# Side-chain recognition between a minibinder and a Hymenobacter DUF3575 protein

The target is a DUF3575 domain-containing protein from an unclassified Hymenobacter. Its site combines largely hydrophobic strands with loops bearing several polar side chains.

Target sequence, possibly one domain of the protein: MKNFLLLCALAGWVRVASAQDAPRPNTQVVSVGAFGLAPNAGLQYEFRLTKHFSLGVQGARYFSSDYPGYQAALFGRYYFRPAAPAGFYAQGQLGAFWHDGQIRAEMPGYSGQSATRLKGPGFGLGLGYQLLLGQHLALNAGLGLKFYFIKNLGYCDCGYVGDWYTTGQPGSVLDGQLNIGYAF

Starting 69-residue minibinder: SALERAIARHLREFIRLGREALRLRREDARGEGSPEERRRRRRAFRQTWIELYINFFKLFFLLVAAKNA

Computed backbone of the complex, before any changes:
């Protein structure tokens, strides 16, 4: 652990001491920030495949008191102007979610609530802009739609997780991201 | 310039909001106080989170404008 931190510090120092405008393309971005509208923190890794396309993975821990858990996704981005990973992009993602949640059941003469595990696959689409400042700083902002449907609740009119899909919850159909990263 | 001052203002505000969000998260993790007080802190955290999002988008667009100038 200590040696890894020292190597990271030395690598960072060497990069700061290097020539400021080295003429090489940045093909990879490692980012931290929010990957959803509900309170979360996560990591993202993106790499360029072609002038216009990139692929990546992202993962986020959601720390909502209502639906704590995790989401992860594999994404692809199309950058409308070359070169990836800079500029305006369209994004598609295939993901999965793992949350704890509550399901309400309401029937004649009964109203109850139980804790359960909410999990499943999902997908999303979005638009965004990744700004590269200098050689290494990346800032990213995006908005889109995320479709993380709760499978077990489609058959019970009395059981609902309507608030799961509410803006501000991890299952919100409206999606967003904002993150800061290092391009190399 | 006016653009540089706006960037500086929003950067300071983002840092302030970030510190506040971390404070509220730590307080929520402790779970101290009455149920009503805990509920108020959770609302405050959500409000701060929304403000962070808005402030980041403002700062982001200012930085885009600065780069294209």
């Amino acid at each position: 652990m200590k040696n890894f931190l020292l190597l990271c510090a030395l690598a960072g120092w060497v990069r700061v001491a290097s020539a400021q405008d080295a003429p090489r393309p940045n093909t990879q971005v490692v980012s931290v920030g929010a990957f959803g509208l509900a309170p979360n923190a996560g990591l993202q890794y993106e790499f360029r495949l072609t002038k216009h396309f990139s692929l990546g993975v992202q993962g986020a821990r959601y720390f909502s008191s209502d639906y704590p858990g995790y989401q992860a996704a594999l994404f692809g981005r199309y950058y409308f102007r070359p070169a990836a990973p800079a500029g305006f992009y369209a994004q598609g993602q295939l993901g999965a979610f793992w949350h704890d949640g509550q399901i309400r059941a309401e029937m004649p003469g009964y109203s109850g609530q139980s804790a359960t595990r909410l999990k499943g696959p999902g997908f999303g689409l979005g638009l965004g802009y990744q700004l590269l400042l200098g050689q290494h700083l990346a800032l990213n902002a995006g908005l889109g739609l995320k479709f993380y449907f709760i499978k077990n609740l489609g058959y019970c009119d009395c059981g609902y997780v309507g608030d799961w899909y509410t803006t501000g919850q991890p299952g919100s159909v409206l999606d967003g991201q904002l993150n800061i990263g290092y391009a190399f | 310039s006016a653009l540089e001052r706006a960037i500086a203002r929003h950067l300071r505000e983002f840092i302030r909001l970030g510190r506040e969000a971390l404070r509220l998260r730590r307080e929520d993790a402790r779970g101290e106080g009455s149920p009503e007080e805990r509920r108020r802190r959770r609302r405050a955290f959500r409000q701060t989170w929304i403000e962070l999002y808005i402030n980041f988008f403002k700062l982001f667009f200012l930085l885009v404008a600065a780069k294209n100038a």

The binder's second helix supplies most contacts, running from target Asp66 past the loop around Pro39 to the strands carrying Leu131, Leu139 and Leu178. All structures and the effects of all edits are computed, not measured.

## 1. F56W

The F56W variant's predicted grip on the target is tighter than before. Binder Phe56, on the second helix, touches only target Leu178. Tryptophan also reaches Leu139, Asn140 and Ile180, and hydrogen-bonds to the Asn140 backbone. Its broader ring and NH donor probably suit this mixture of hydrophobic side chains and accessible backbone. The edit is kept.

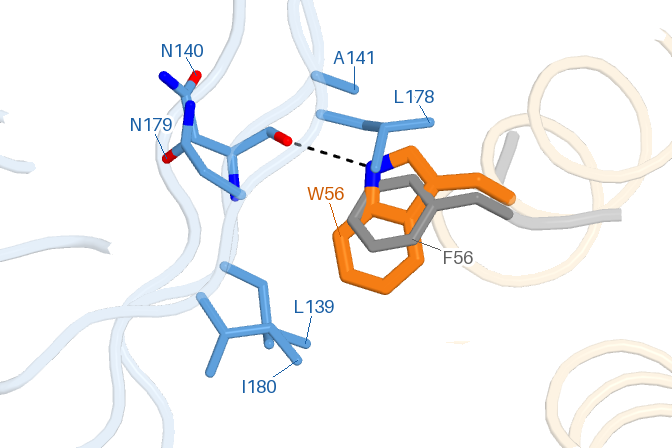
F56W near target Leu139, Asn140 and Leu178, with the old side chain gray, the new one orange and target residues blue. Each close-up shows one of several predicted models, with close polar atoms joined by dashes; only those that persist from model to model count as bonds in the text.

## 2. R42S and F57Y

The R42S/F57Y variant is predicted to bind the target better. Binder Arg42 only grazes target Ser65, whereas serine hydrogen-bonds to Asp66. Binder Tyr57 stays against target Ala141 and Gly142 and adds a hydrogen bond to the Gly142 backbone, while binder Asp28 gains bonds to target Ser65. These polar links may explain the gain, though neither edit is isolated. Both are kept.

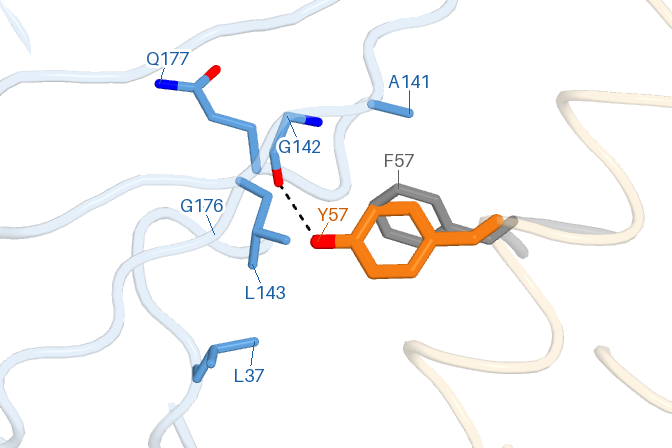
F57Y beside target Ala141, Gly142 and Leu143.

## 3. F14L and R46K

Under F14L and R46K, the interface is expected to become much weaker. On the binder's first helix, Leu14 loses phenylalanine's contact with target Leu178. Binder Lys46 preserves the salt bridge to target Asp66 but not arginine's packing against Pro39, Gly168 and Gln169. Lost packing at either position could be responsible, and neither edit is kept.

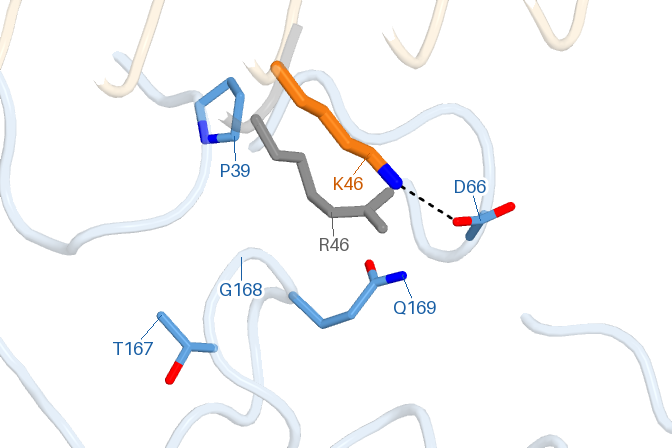
R46K among target Pro39, Asp66, Gly168 and Gln169.

## 4. W56E, L63N and V64G

This variant's modelled grip is far looser than that of the best design so far. Binder Glu56 retains only target Leu178, giving up tryptophan's wider packing and backbone bond. Binder Asn63 loses leucine's light contacts, and Gly64 loses valine's hold on target Tyr129 and Leu131. Together the edits probably strip too much hydrophobic surface from the interface, and they are dropped.

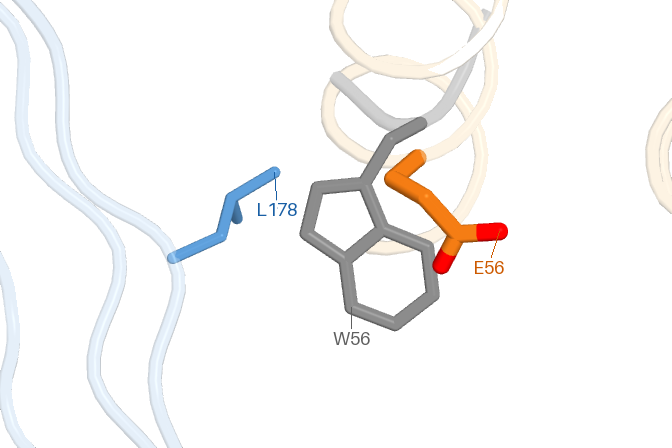
W56E beside target Leu178, with the old binder laid onto the new pose.

## 5. R38K, F45N and R46M

The R38K/F45N/R46M variant is predicted to bind worse. Binder position 38 has no stable contact before or after. Binder Asn45 merely brushes target Pro39, where phenylalanine covers both Pro39 and Phe63. Binder Met46 lies against target Ala38 and Gly168 but, being neutral, cannot form the salt bridge to Asp66. The cost likely arises at these loops, and the edits are discarded.

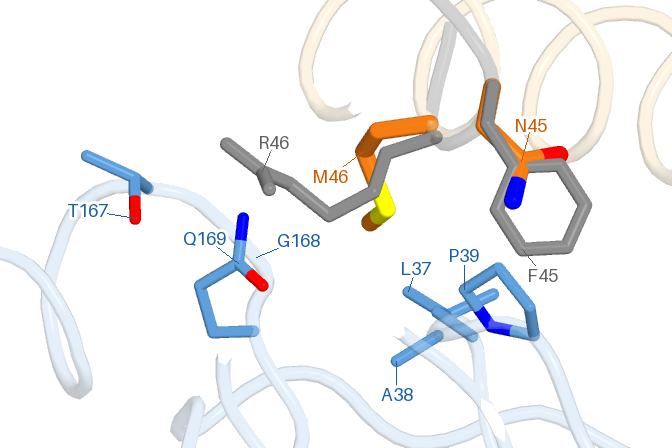
R46M and F45N near target Ala38, Pro39 and Gly168, with the old binder laid onto the new pose.

## 6. F14W, Y57H and F60E

Under F14W, Y57H and F60E, the computed interface becomes weaker. Binder Trp14 only skims target Leu178 despite its size, while binder His57 preserves the backbone bond to target Gly142. Binder Glu60 bonds to the target's Ala141 backbone but loses phenylalanine's contacts with Tyr129, Leu131 and Leu139. A carboxylate plausibly fits this hydrophobic patch poorly, although the other edits may contribute. None is kept.

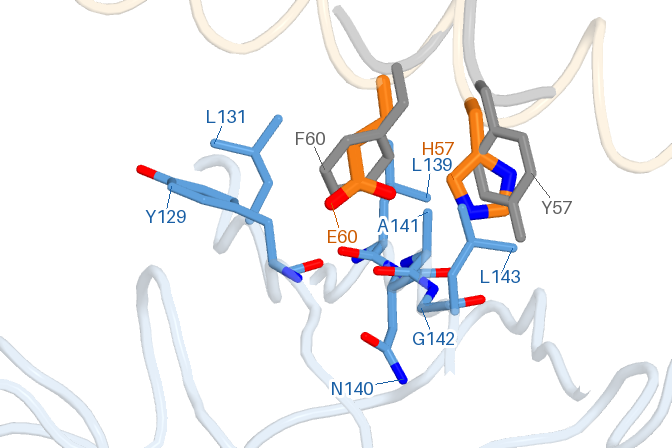
F60E and Y57H with target Tyr129, Leu139, Ala141 and Gly142.

## 7. R25D, F60Y and L63F

This variant's predicted grip is much looser than before, and the binder shifts position. Binder Tyr60 and Phe63 now meet target Thr167 and Leu174, away from the Leu131 and Leu139 patch. Binder position 25 leaves target Phe63, its aspartate forming a salt bridge with target Arg81. The new contacts apparently fail to replace the old, but the shift obscures each edit's role. All are dropped.

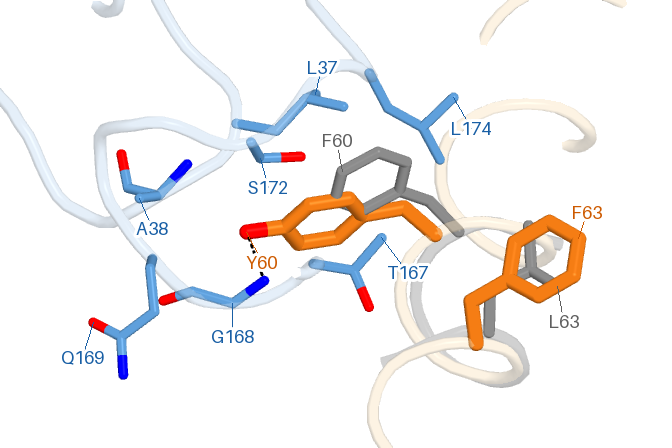
F60Y and L63F near target Leu37, Thr167 and Leu174, with the old binder laid onto the new pose.

## 8. R25Y, W49Y and F60M

The R25Y/W49Y/F60M variant is predicted to bind better. Binder Tyr25 rests on target Phe63, as arginine does. Binder Tyr49 covers less of the target's loops than tryptophan and exchanges backbone bonds to Leu37 and Ala38 for one to Asn40. Flexible, nonpolar Met60 preserves the binder's packing on target Tyr129, Leu139, Asn140 and Ala141, though not Leu131. The contacts do not reveal which change helps, and all three carry forward.

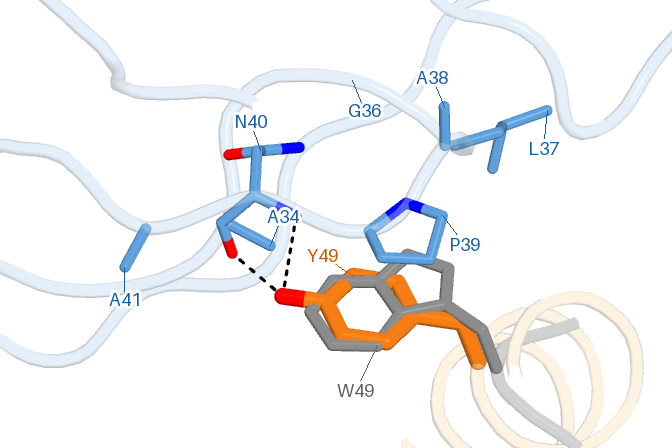
W49Y against target Leu37, Ala38, Pro39 and Asn40.

## 9. F14L, Y53E and K67Y

Under F14L, Y53E and K67Y, the interface is expected to weaken greatly. Binder Tyr53 spans loop and strand, bonding to the backbones of target Gly36 and Gly176; glutamate keeps only the packing on Leu37 and Leu178. Binder Leu14 again loses target Leu178, and binder Tyr67 trades lysine's backbone bond to target Leu132 for contact with Leu133. The loss at position 53 looks largest but is not isolated here. The edits are discarded.

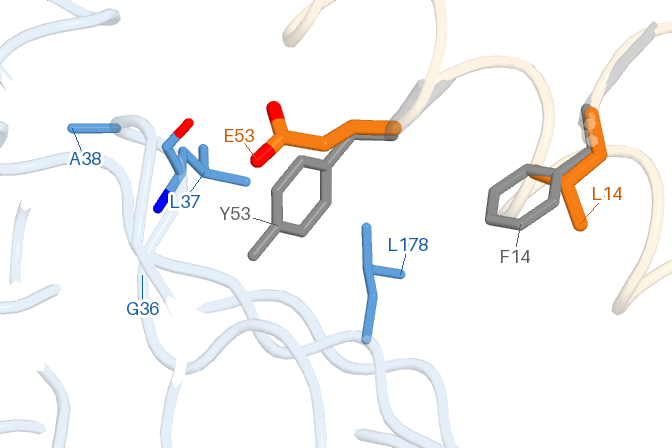
Y53E and F14L near target Gly36, Leu37 and Leu178, with the old binder laid onto the new pose.

## 10. Y49M

The Y49M variant's modelled grip is far looser than before. Binder Tyr49 lies against target Ala38, Pro39 and Asn40 and bonds to the Asn40 backbone, whereas methionine only grazes Leu37, Ala38 and Pro39. The flexible chain may settle poorly on this loop, though contacts alone do not explain so large a drop. Tyrosine stays.

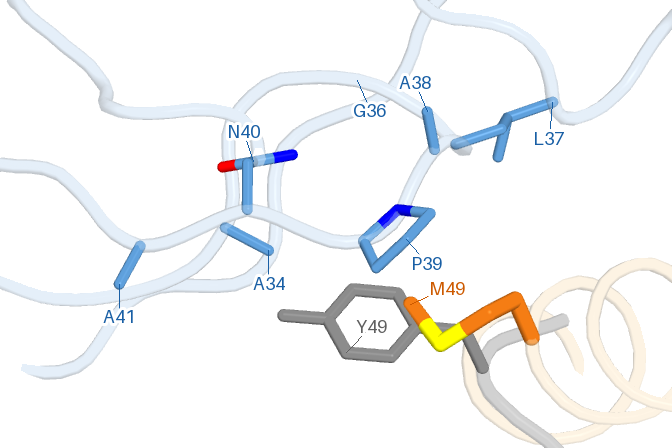
Y49M beside target Leu37, Ala38 and Pro39.

## 11. Y49T

The Y49T variant is predicted to bind about as well as the best design so far. Threonine touches only target Pro39 and lacks the Asn40 bond. Elsewhere, binder Ile50 gains contact with target Thr167, and binder Tyr53 bonds to the target's Ala34 backbone, which may compensate. The edit is not adopted.

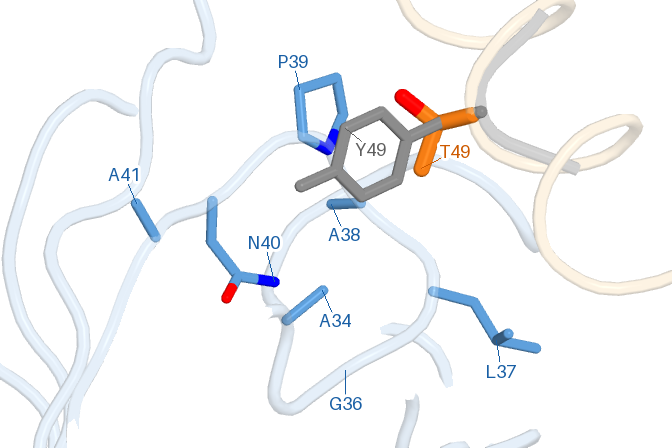
Y49T beside target Ala38, Pro39 and Asn40.

## 12. Y49F

Under Y49F, the computed interface becomes neither stronger nor weaker. Without the hydroxyl, the ring loses its bond to target Asn40 but lies against Ala34, Leu37, Ala38 and Pro39. As with threonine, that bond appears dispensable. The binder retains Tyr49.

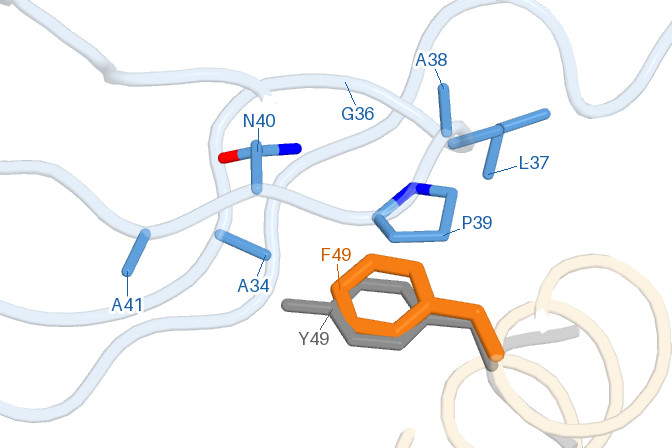
Y49F beside target Ala34, Leu37, Ala38 and Pro39.

## 13. F45H

The F45H variant's predicted grip is no tighter or looser than before. Histidine rests on target Pro39 just as phenylalanine does, suggesting that a more polar ring can also serve against proline. The edit is not carried forward.

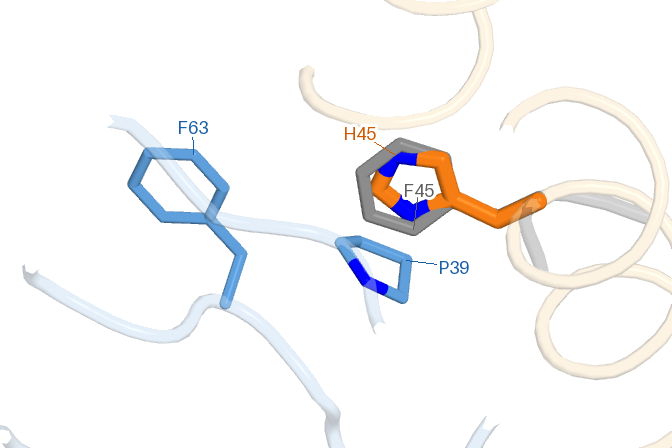
F45H near target Pro39 and Phe63, with the old binder laid onto the new pose.

## 14. F45A, Y53F and W56Q

This variant is predicted to bind the target worse. Binder Ala45 no longer reaches target Pro39. Binder Phe53 keeps most of tyrosine's packing but neither backbone bond, and binder Gln56 touches only target Leu178. Each loss could contribute, so the worth of the hydroxyl alone remains uncertain. The edits are dropped.

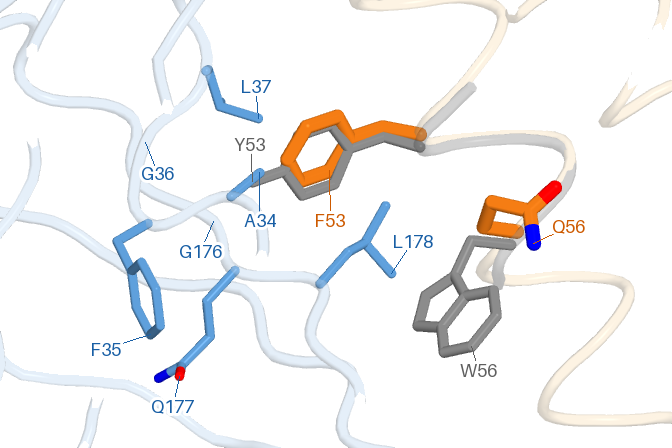
Y53F and W56Q with target Gly36, Leu37, Gly176 and Leu178.

## 15. D28E

Under D28E, the interface is expected to stay about as strong. Binder Asp28, on the first helix, only brushes target Phe63 and Ser65, while the longer glutamate hydrogen-bonds to both the backbone and side chain of Ser65. Competition from water may leave such peripheral bonds with little net value. Aspartate stays.

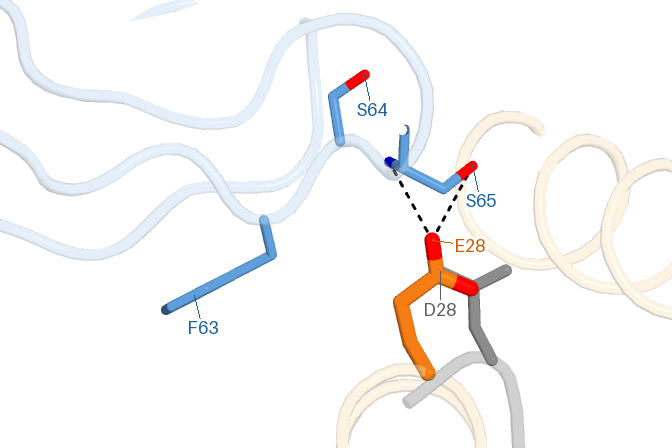
D28E near target Phe63, Ser64 and Ser65.

## 16. Y53K

The Y53K variant's predicted grip is much looser than before. Lysine contacts only target Leu37, losing tyrosine's broad packing and its bonds to Gly36 and Gly176. This single edit suggests that the glycine-lined surface suits a flat, neutral ring far better than a flexible, charged chain. Tyrosine is retained.

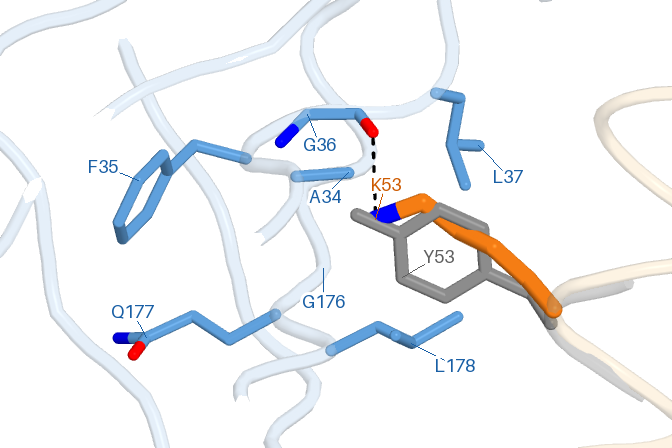
Y53K among target Gly36, Leu37, Gly176 and Leu178.

## What the target favors

The best design is variant 8, which carries R25Y, R42S, W49Y, F56W, F57Y and F60M. Its interface is modelled with confidence, and it is predicted to bind far better than the starting design.

Final sequence: SALERAIARHLREFIRLGREALRLYREDARGEGSPEERRRRSRAFRQTYIELYINWYKLMFLLVAAKNA

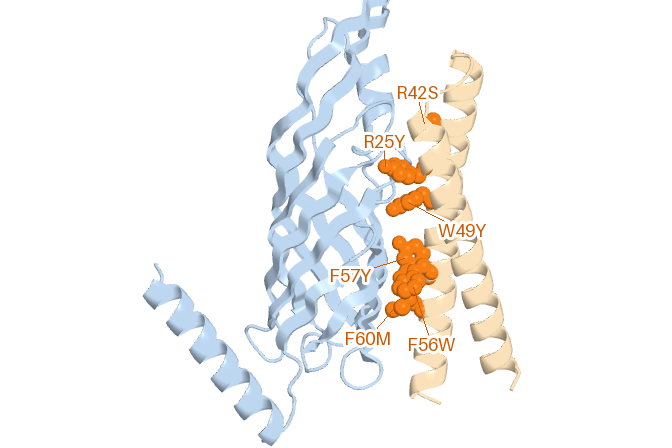
The final complex, with the target pale blue, the binder pale orange and side chains that differ from the start as orange spheres.

The predictions favor a helix whose aromatic side chains both cover hydrophobic surface and hydrogen-bond to the target's backbone. Single edits support binder Tyr53 and Trp56 most directly, and Tyr57 follows the same pattern. Combined edits point less firmly to nonpolar Phe14, Met60 or Phe60, and Val64 facing the target's strands, and to Arg46 facing its loops.

Binder position 45 accepts phenylalanine or histidine, position 28 either acidic residue, and position 49 tyrosine, phenylalanine or threonine, but not methionine. The predictions disfavor charge at binder position 53 and probably at 56 and 60, as well as sets of edits that remove packing from the target's leucine-rich strands.